The target, RNA polymerase subunit sigma-70 from Actinomycetota (possibly a single domain of it): MTPVRRGAHGEGHLTIGAEFDGILAAARAGAPWAFERLYADLAPVVGGYARLQGSQEPEDITSEVFLGVFAGLSSFTGSEQQFRSWIFTIAYRRVTDERRRRSRRPVTMDADLEIVELLGGDAEQDALDLLGERRVHELCAGLSDDQREVILLRVIGDLAVEDVAHIVGKTAGAVKALQRRGLNALRRQLDRVGVSR

The starting nanobody: EVQLVESGGGLVQAGGSLGLSCSASGLISSIVITGWYRQAPGKQREFVARIFWFGSIDYADTVKGRFTISRDNAKNTVYLQMNSLKPEDTAVYYCSSMTLPRDRYWGQGTLVTVSS

Predicted complex (target, then binder):
């Protein structure tokens, strides 16, 4: 069924690890279980990324990402890190395309809908998962758009600085500066709400 | 190159059930995702449910537990069984399929009206 939506945001890590090469090989050979495993592990992370980036259609973003991945899977070679970079390259493009379409029209719903969607939640998450989602959302509210883009790709996508730089079309130096400023903004936000971890 | 035809829409009372069908023809071996979307008057089209060729299924939160998507590969047909219907489910329901490498196809839509 739908991959679990219980609070993997900010705590979920999309590392398959030692099984990655075998799962990739099985998926290239067309094995349905391997596609299901890739989808189950990664789709919640992609959907969460799209929501935090303000997509109003995160399910469609997720479908389009995995269609692109599955269409190109036979020609992909590389590490799990490079696979994640590829997935988030597609996700970034689709969210950016959606944002561009919206900016050409008057938009009357945006940041508040994003907040409600995350908090309106998908039912009975345990208390720890719910607290984690609320905390990530609150922290992201203090970031500029560029800082949020960089931070989410670094944290949600677990991508290297160089990969983020290629995705967002900036230099590695610019990405490092945005990350530094974004982390400082997050630290100030944590101090303001009284969390010292 | 893929044609999708929905059927099964109609008028039903709240609490009732209705089944939709989406028959595919043409180059159907390329279909990798089939789903249902709906558009209520004055609203944007929204996702309802989808099924991937490898069997995974997703539902929108608003229909989870009430709607069931299924597929009959022998008939090239995807179904949406809608139970416990509410007036808020009133919409034109569209079938959509995605094919490799990146084409998306839509049916003409079928109207579902749920009366109080």
């Amino acid at each position: 069924m739908t991959p679990v939506r219980r609070g993997a945001h900010g705590e979920g890590h999309l590392t398959i690890g030692a099984e990655f090469d075998g799962i990739l090989a099985a998926a290239r050979a067309g094995a349905p279980w391997a596609f299901e495993r890739l989808y189950a592990d990664l789709a919640p992370v992609v959907g969460g990324y799209a929501r935090l980036q303000g997509s109003q259609e995160p399910e469609d973003i997720t479908s389009e990402v995995f269609l692109g991945v599955f269409a190109g899977l036979s020609s992909f070679t590389g590490s799990e890190q490079q696979f994640r970079s590829w997935i988030f390259t597609i996700a970034y493009r689709r969210v950016t395309d959606e944002r561009r379409r919206r900016s050409r029209r008057p938009v009357t719903m945006d940041a508040d809908l994003e907040i409600v969607e995350l908090l309106g939640g998908d039912a009975e998450q345990d208390a720890l998962d719910l607290l984690g989602e609320r905390r990530v959302h609150e922290l992201c509210a203090g970031l500029s758009d560029d800082q949020r883009e960089v931070i989410l790709l670094r944290v949600i996508g677990d991508l290297a600085v160089e990969d983020v730089a290629h995705i967002v079309g900036k230099t590695a130096g610019a990405v490092k500066a945005l990350q530094r400023r974004g982390l400082n903004a997050l630290r100030r936000q944590l101090d303001r709400v009284g969390v010292s971890r | 190159e893929v044609q999708l035809v929905e059927s099964g829409g109609g008028l039903v009372q709240a609490g009732g059930s209705l089944g939709l069908s989406c028959s595919a023809s043409g180059l159907i071996s390329s279909i990798v995702i089939t789903g249902w979307y709906r558009q209520a008057p004055g609203k944007q089209r929204e996702f309802v449910a989808r099924i991937f060729w490898f069997g995974s299924i997703d539902y929108a939160d608003t229909v989870k537990g009430r709607f069931t998507i299924s597929r009959d590969n022998a008939k090239n047909t995807v179904y949406l069984q809608m139970n416990s219907l509410k007036p808020e489910d009133t919409a034109v329901y569209y079938c959509s399929s995605m094919t490799l490498p990146r084409d998306r196809y839509w049916g003409q839509g079928t109207l579902v009206t749920v009366s109080s």

The site was mostly helical, with a hydrophobic stretch (target Pro32, Phe35, Tyr39, Leu67, Phe70 and Ala71) beside a polar, acidic one (Glu59, Asp60, Ser63 and Glu64). The nanobody approached with all three CDR loops, while its framework residues Tyr37 and Phe47 met target Asp60 and Glu59, respectively. Numbering runs sequentially along each chain, without an antibody scheme. Every structure and effect on binding here comes from computation, not experiment.

The first mutant was I28V/P101S. Binder Ile28, in CDR1, had no lasting contact with the target, and Pro101, in CDR3, only grazed target Leu67 and Ala71. Predicted affinity rose sharply, making this the best design so far. Neither new residue held a contact, but the nanobody shifted and its Ile33 came against target Leu67. Removing a rigid proline may have let CDR3 settle differently, though the contacts do not explain the gain or single out either substitution.

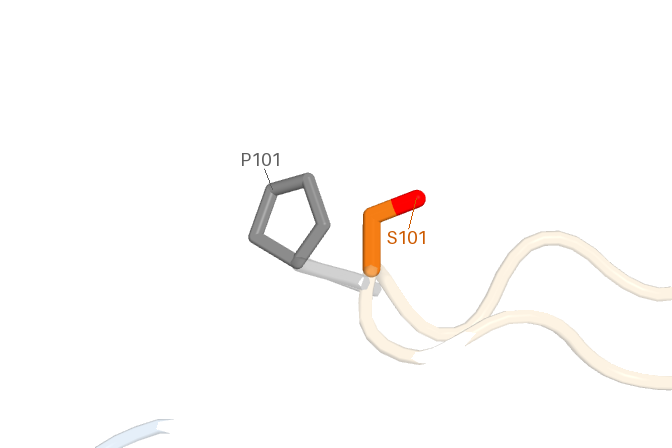
P101S, with no target residue near enough to draw; close-ups show old side chains in gray, new ones in orange and target residues in blue. Throughout, dashed lines are the polar contacts of just the one model drawn; the discussion ignores those that don't recur across predictions.

F52S/F54R changed two CDR2 aromatics. Binder Phe52 had rested on target Tyr39, and Phe54 had sat among target Pro32, Phe35, Glu36, Tyr39 and Phe70. The mutant ranked far lower and could not be placed reliably on the target. A small polar group and a charged chain probably made poor replacements for rings on this largely hydrophobic surface.

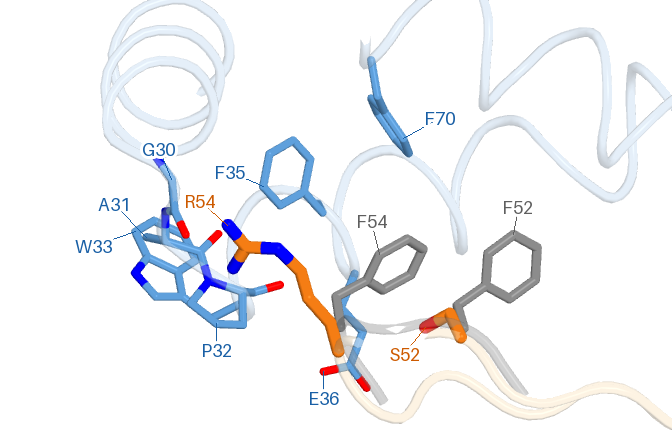
F52S/F54R laid onto the earlier pose, near target Pro32, Phe35, Glu36 and Phe70.

Next came I33Y/R102P. Binder Ile33, in CDR1, had touched target Leu67, while Arg102, in CDR3, lay near the similarly charged target Arg94. The pair was predicted to diminish binding. Tyr33 leaned on target Ser63 and hydrogen-bonded to it, and Pro102 only brushed target Leu67. Other contacts formed, but binder Trp53 left target Phe70. The bulkier tyrosine or a stiffer CDR3 may have outweighed the new hydrogen bond and the relief of charge repulsion.

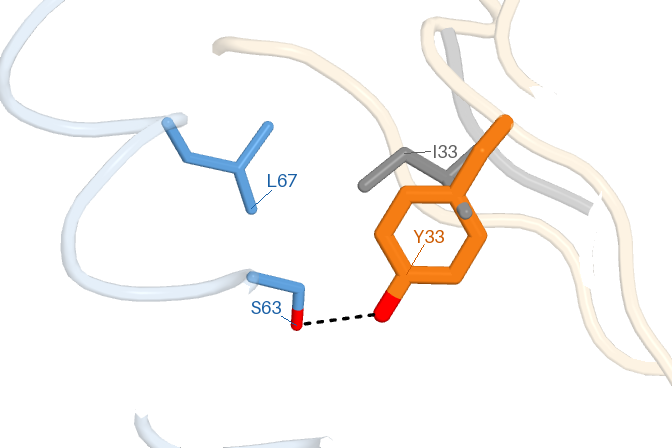
I33Y beside target Ser63 and Leu67.

V32I/R102Y enlarged CDR1's Val32, which lay against target Leu67, and again replaced the arginine near target Arg94. Predicted affinity fell steeply, and no dependable binding mode emerged. Isoleucine may have crowded the interface, or binder Arg102 may have been more useful than its neighboring charge suggested.

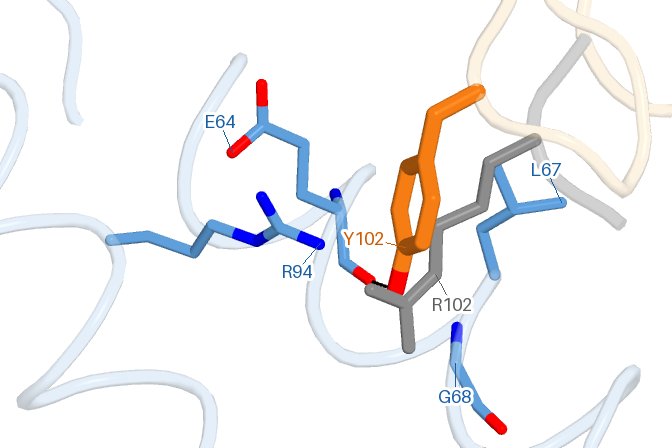
R102Y with target Glu64, Leu67, Gly68 and Arg94.

In F54Q/D58M, glutamine replaced the binder ring lying among target Phe35 and its neighbors, and methionine replaced CDR2's Asp58, a hydrogen-bond partner of target Tyr39. This ranked far below the best design so far, with its placement uncertain. Glutamine offers less hydrophobic surface and methionine cannot reproduce the carboxylate's hydrogen bond, so either could have been responsible.

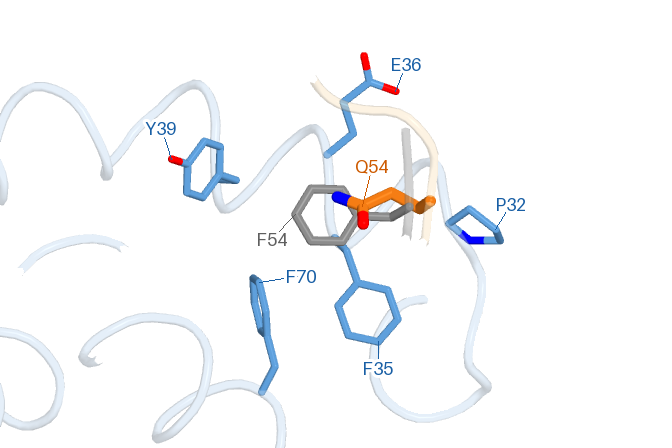
F54Q laid onto the earlier pose, among target Pro32, Phe35, Glu36, Tyr39 and Phe70.

F52M/R104G involved both halves of the site: binder Phe52 had met target Tyr39, and CDR3's Arg104 had formed a salt bridge with target Asp60. The substitutions were predicted to diminish binding greatly, and the modelled complex was unreliable. Plausible costs were the loss of ring-to-ring packing and of a positive charge facing the acidic patch.

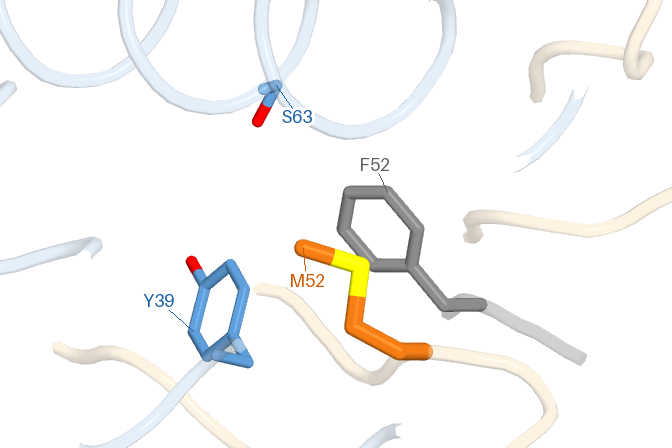
F52M next to target Tyr39 and Ser63.

The next mutant was R50N/L100F. Binder Arg50, in CDR2, had hydrogen-bonded to target Tyr39, Ser63 and the backbone of Glu59, while CDR3's Leu100 touched target Ala71. It ranked much lower, with no trustworthy orientation. Asparagine was probably too short to span the arginine's partners, although the larger ring at position 100 could also have interfered.

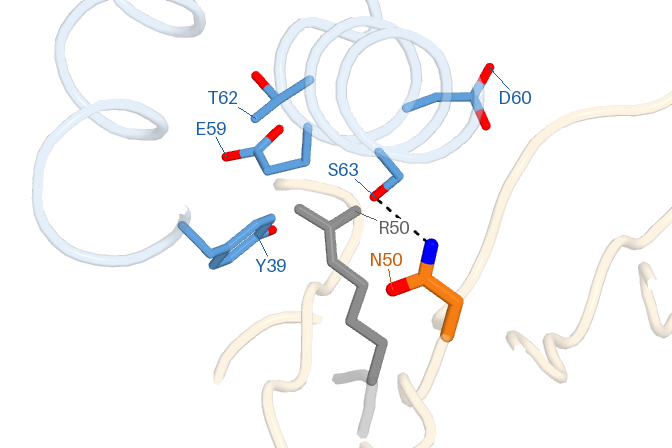
R50N with target Tyr39, Glu59, Asp60, Thr62 and Ser63.

I33V/F54Y shortened binder Ile33, which touched target Leu67, and added a hydroxyl to the binder ring beside target Phe35. Predicted affinity fell a long way, leaving the binding geometry unclear. A hydroxyl is costly to bury without a partner, which may have mattered here, but this pair alone could not separate the two effects.

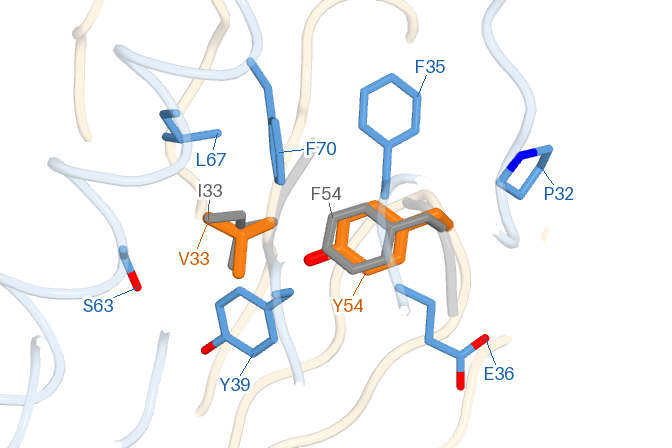
I33V/F54Y laid onto the earlier pose, with target residues including Phe35, Tyr39, Ser63 and Leu67.

F52M/F54D returned to the two CDR2 rings that shared target Tyr39. The result ranked far lower and gave no convincing complex. Besides the lost aromatic packing, an aspartate at position 54 would probably have faced hydrophobic neighbors and repulsion from target Glu36.

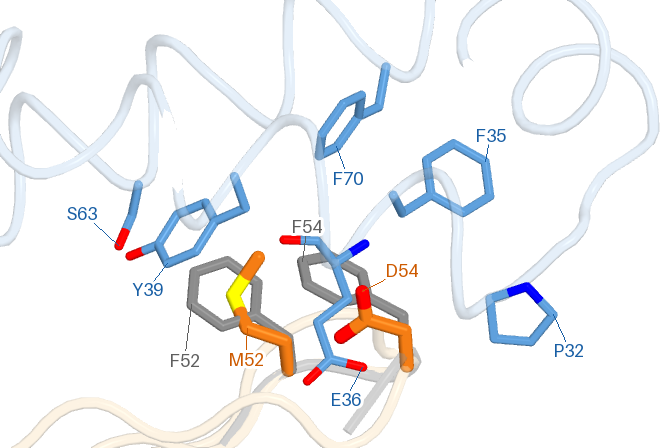
F52M/F54D laid onto the earlier pose, with target residues including Phe35, Glu36, Tyr39 and Phe70.

V32G/S56A trimmed binder Val32, against target Leu67, and CDR2's Ser56, against target Tyr39. Together they were predicted to boost binding, and the mutant became the best design so far. Ala56 stayed on the tyrosine, while Gly32 made no persistent contact. Binder Ile31, Ile33 and Trp53 gained contacts with target Phe70, Ser63 and Leu67, respectively, although binder Phe54 lost Phe70. Glycine may have given its neighbors room to settle, and alanine may have suited the aromatic surface better than serine.

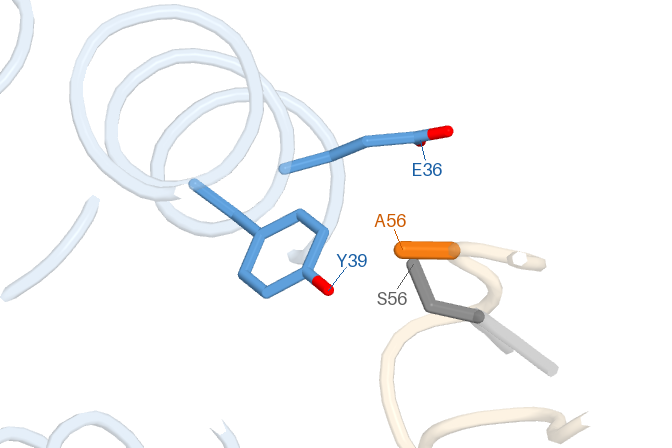
S56A near target Glu36 and Tyr39.

R104E, on its own, reversed the charge of the CDR3 residue paired with target Asp60. Predicted affinity fell sharply. Glu104 found no stable partner, the nanobody moved, binder Met98 left target Ser63 and Glu64, and binder Ile31 left target Phe70. Trading a salt bridge for an acid near an acidic patch was the likely cause.

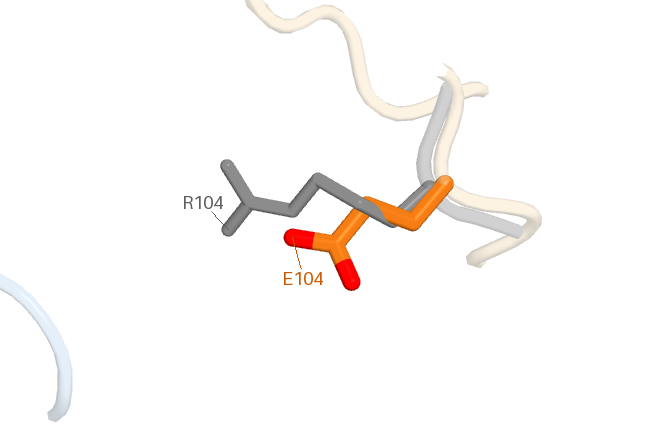
R104E, with the old binder laid onto the new pose and no target residue near enough to draw.

I33V then appeared alone, removing a carbon from the CDR1 side chain that now touched target Ser63 and Leu67. It ranked higher and was carried forward. Val33 kept the leucine contact, binder Phe52 reached both of those target residues, and binder Tyr37 settled against target Asp60. Binder Ile31 and Met98 lost target Phe70 and Ser63, respectively. The smaller side chain seemingly made room for Phe52. This also pointed to F54Y as the liability in the earlier pair, though the background had since changed.

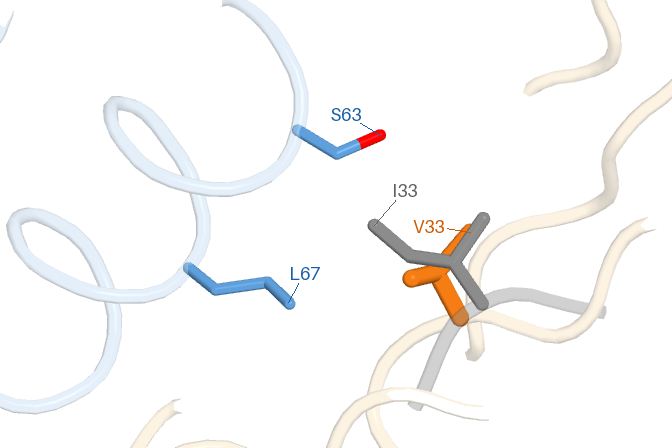
I33V beside target Ser63 and Leu67.

R50G/L100T removed the binder arginine linking target Tyr39, Glu59 and Ser63, and replaced a leucine that by now only skimmed target Leu67 and Ala71. Binding was predicted to diminish severely, with no well-defined docking arrangement. As with R50N, lost hydrogen bonds were the likeliest explanation, but position 100 changed in both mutants too.

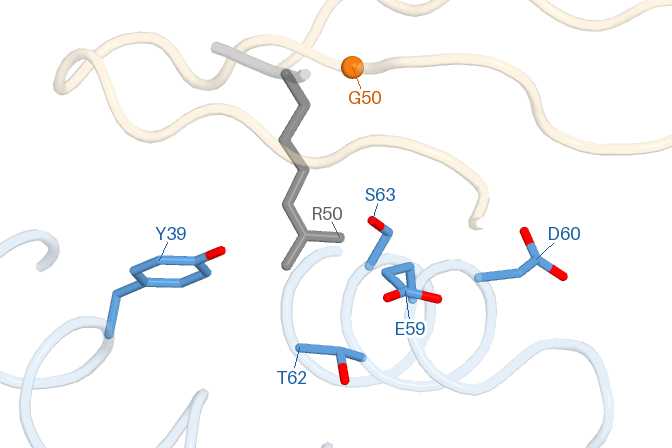
R50G with target Tyr39, Glu59, Asp60, Thr62 and Ser63.

M98R put a positive charge in CDR3 where methionine had lain against target Glu64 and Leu67. Predicted affinity was essentially unchanged, so methionine stayed. Arg98 formed salt bridges with target Asp60 and Glu64, and some packing was gained elsewhere. However, binder Tyr37 lost its hydrogen bond and packing with Asp60, and binder Phe52 left target Leu67. The gains and losses apparently cancelled.

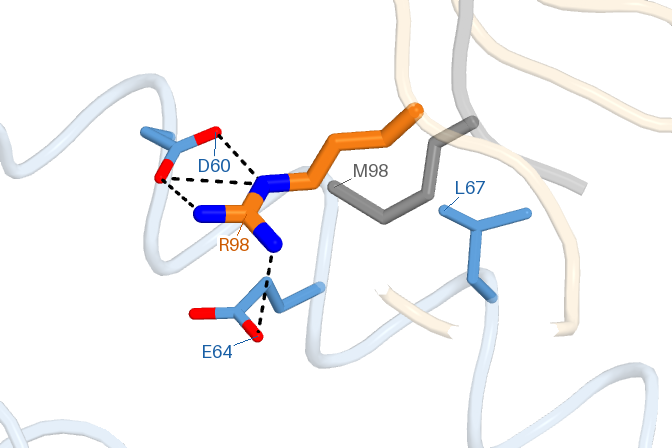
M98R with target Asp60, Glu64 and Leu67.

G32D/L100Y enlarged two binder residues that lightly touched target Leu67, with Leu100 also grazing target Ala71. The mutant ranked far lower, and its position on the target was doubtful. Aspartate may have brought unwelcome charge and bulk to a hydrophobic surface, or tyrosine may not have fitted.

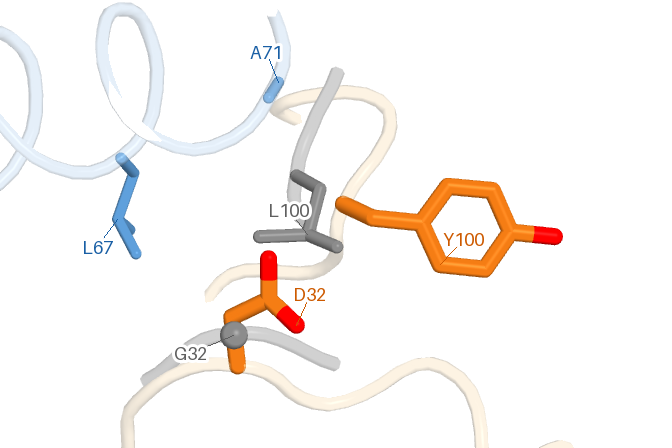
G32D/L100Y near target Leu67 and Ala71.

The best design overall, I28V/V32G/I33V/S56A/P101S, ranked far higher than the start and had a confidently modelled interface.

Its sequence: EVQLVESGGGLVQAGGSLGLSCSASGLVSSIGVTGWYRQAPGKQREFVARIFWFGAIDYADTVKGRFTISRDNAKNTVYLQMNSLKPEDTAVYYCSSMTLSRDRYWGQGTLVTVSS

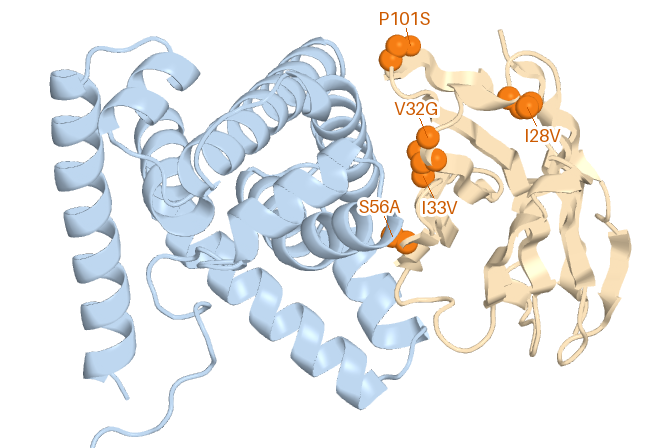
The final complex, with the target in pale blue, the binder in pale orange and side chains that differ from the start as orange spheres.

For this target, the predictions favor a binder with an aromatic CDR2 over the hydrophobic stretch: Phe52 on target Tyr39 and Leu67, and Trp53 and Phe54 around target Phe35 and Phe70. They also favor keeping the polar network, with binder Arg50 reaching target Tyr39, Glu59 and Ser63, binder Asp58 bonded to that tyrosine, and binder Tyr37 and Arg104 engaging target Asp60. Of these positions only 104 was changed alone, so the case for the others rests on contacts and paired substitutions.

Around that core, the favored binder side chains were small: glycine at 32, valine at 33 and alanine at 56, along with the Val28 and Ser101 pair. Position 98 accepted methionine or arginine, and extra salt bridges brought no net predicted gain. The predictions argue against an acid at 104 and, less directly, against bulk at 32 or 33, polar groups at 54, and replacing Arg50, Phe52, Leu100 or Arg102.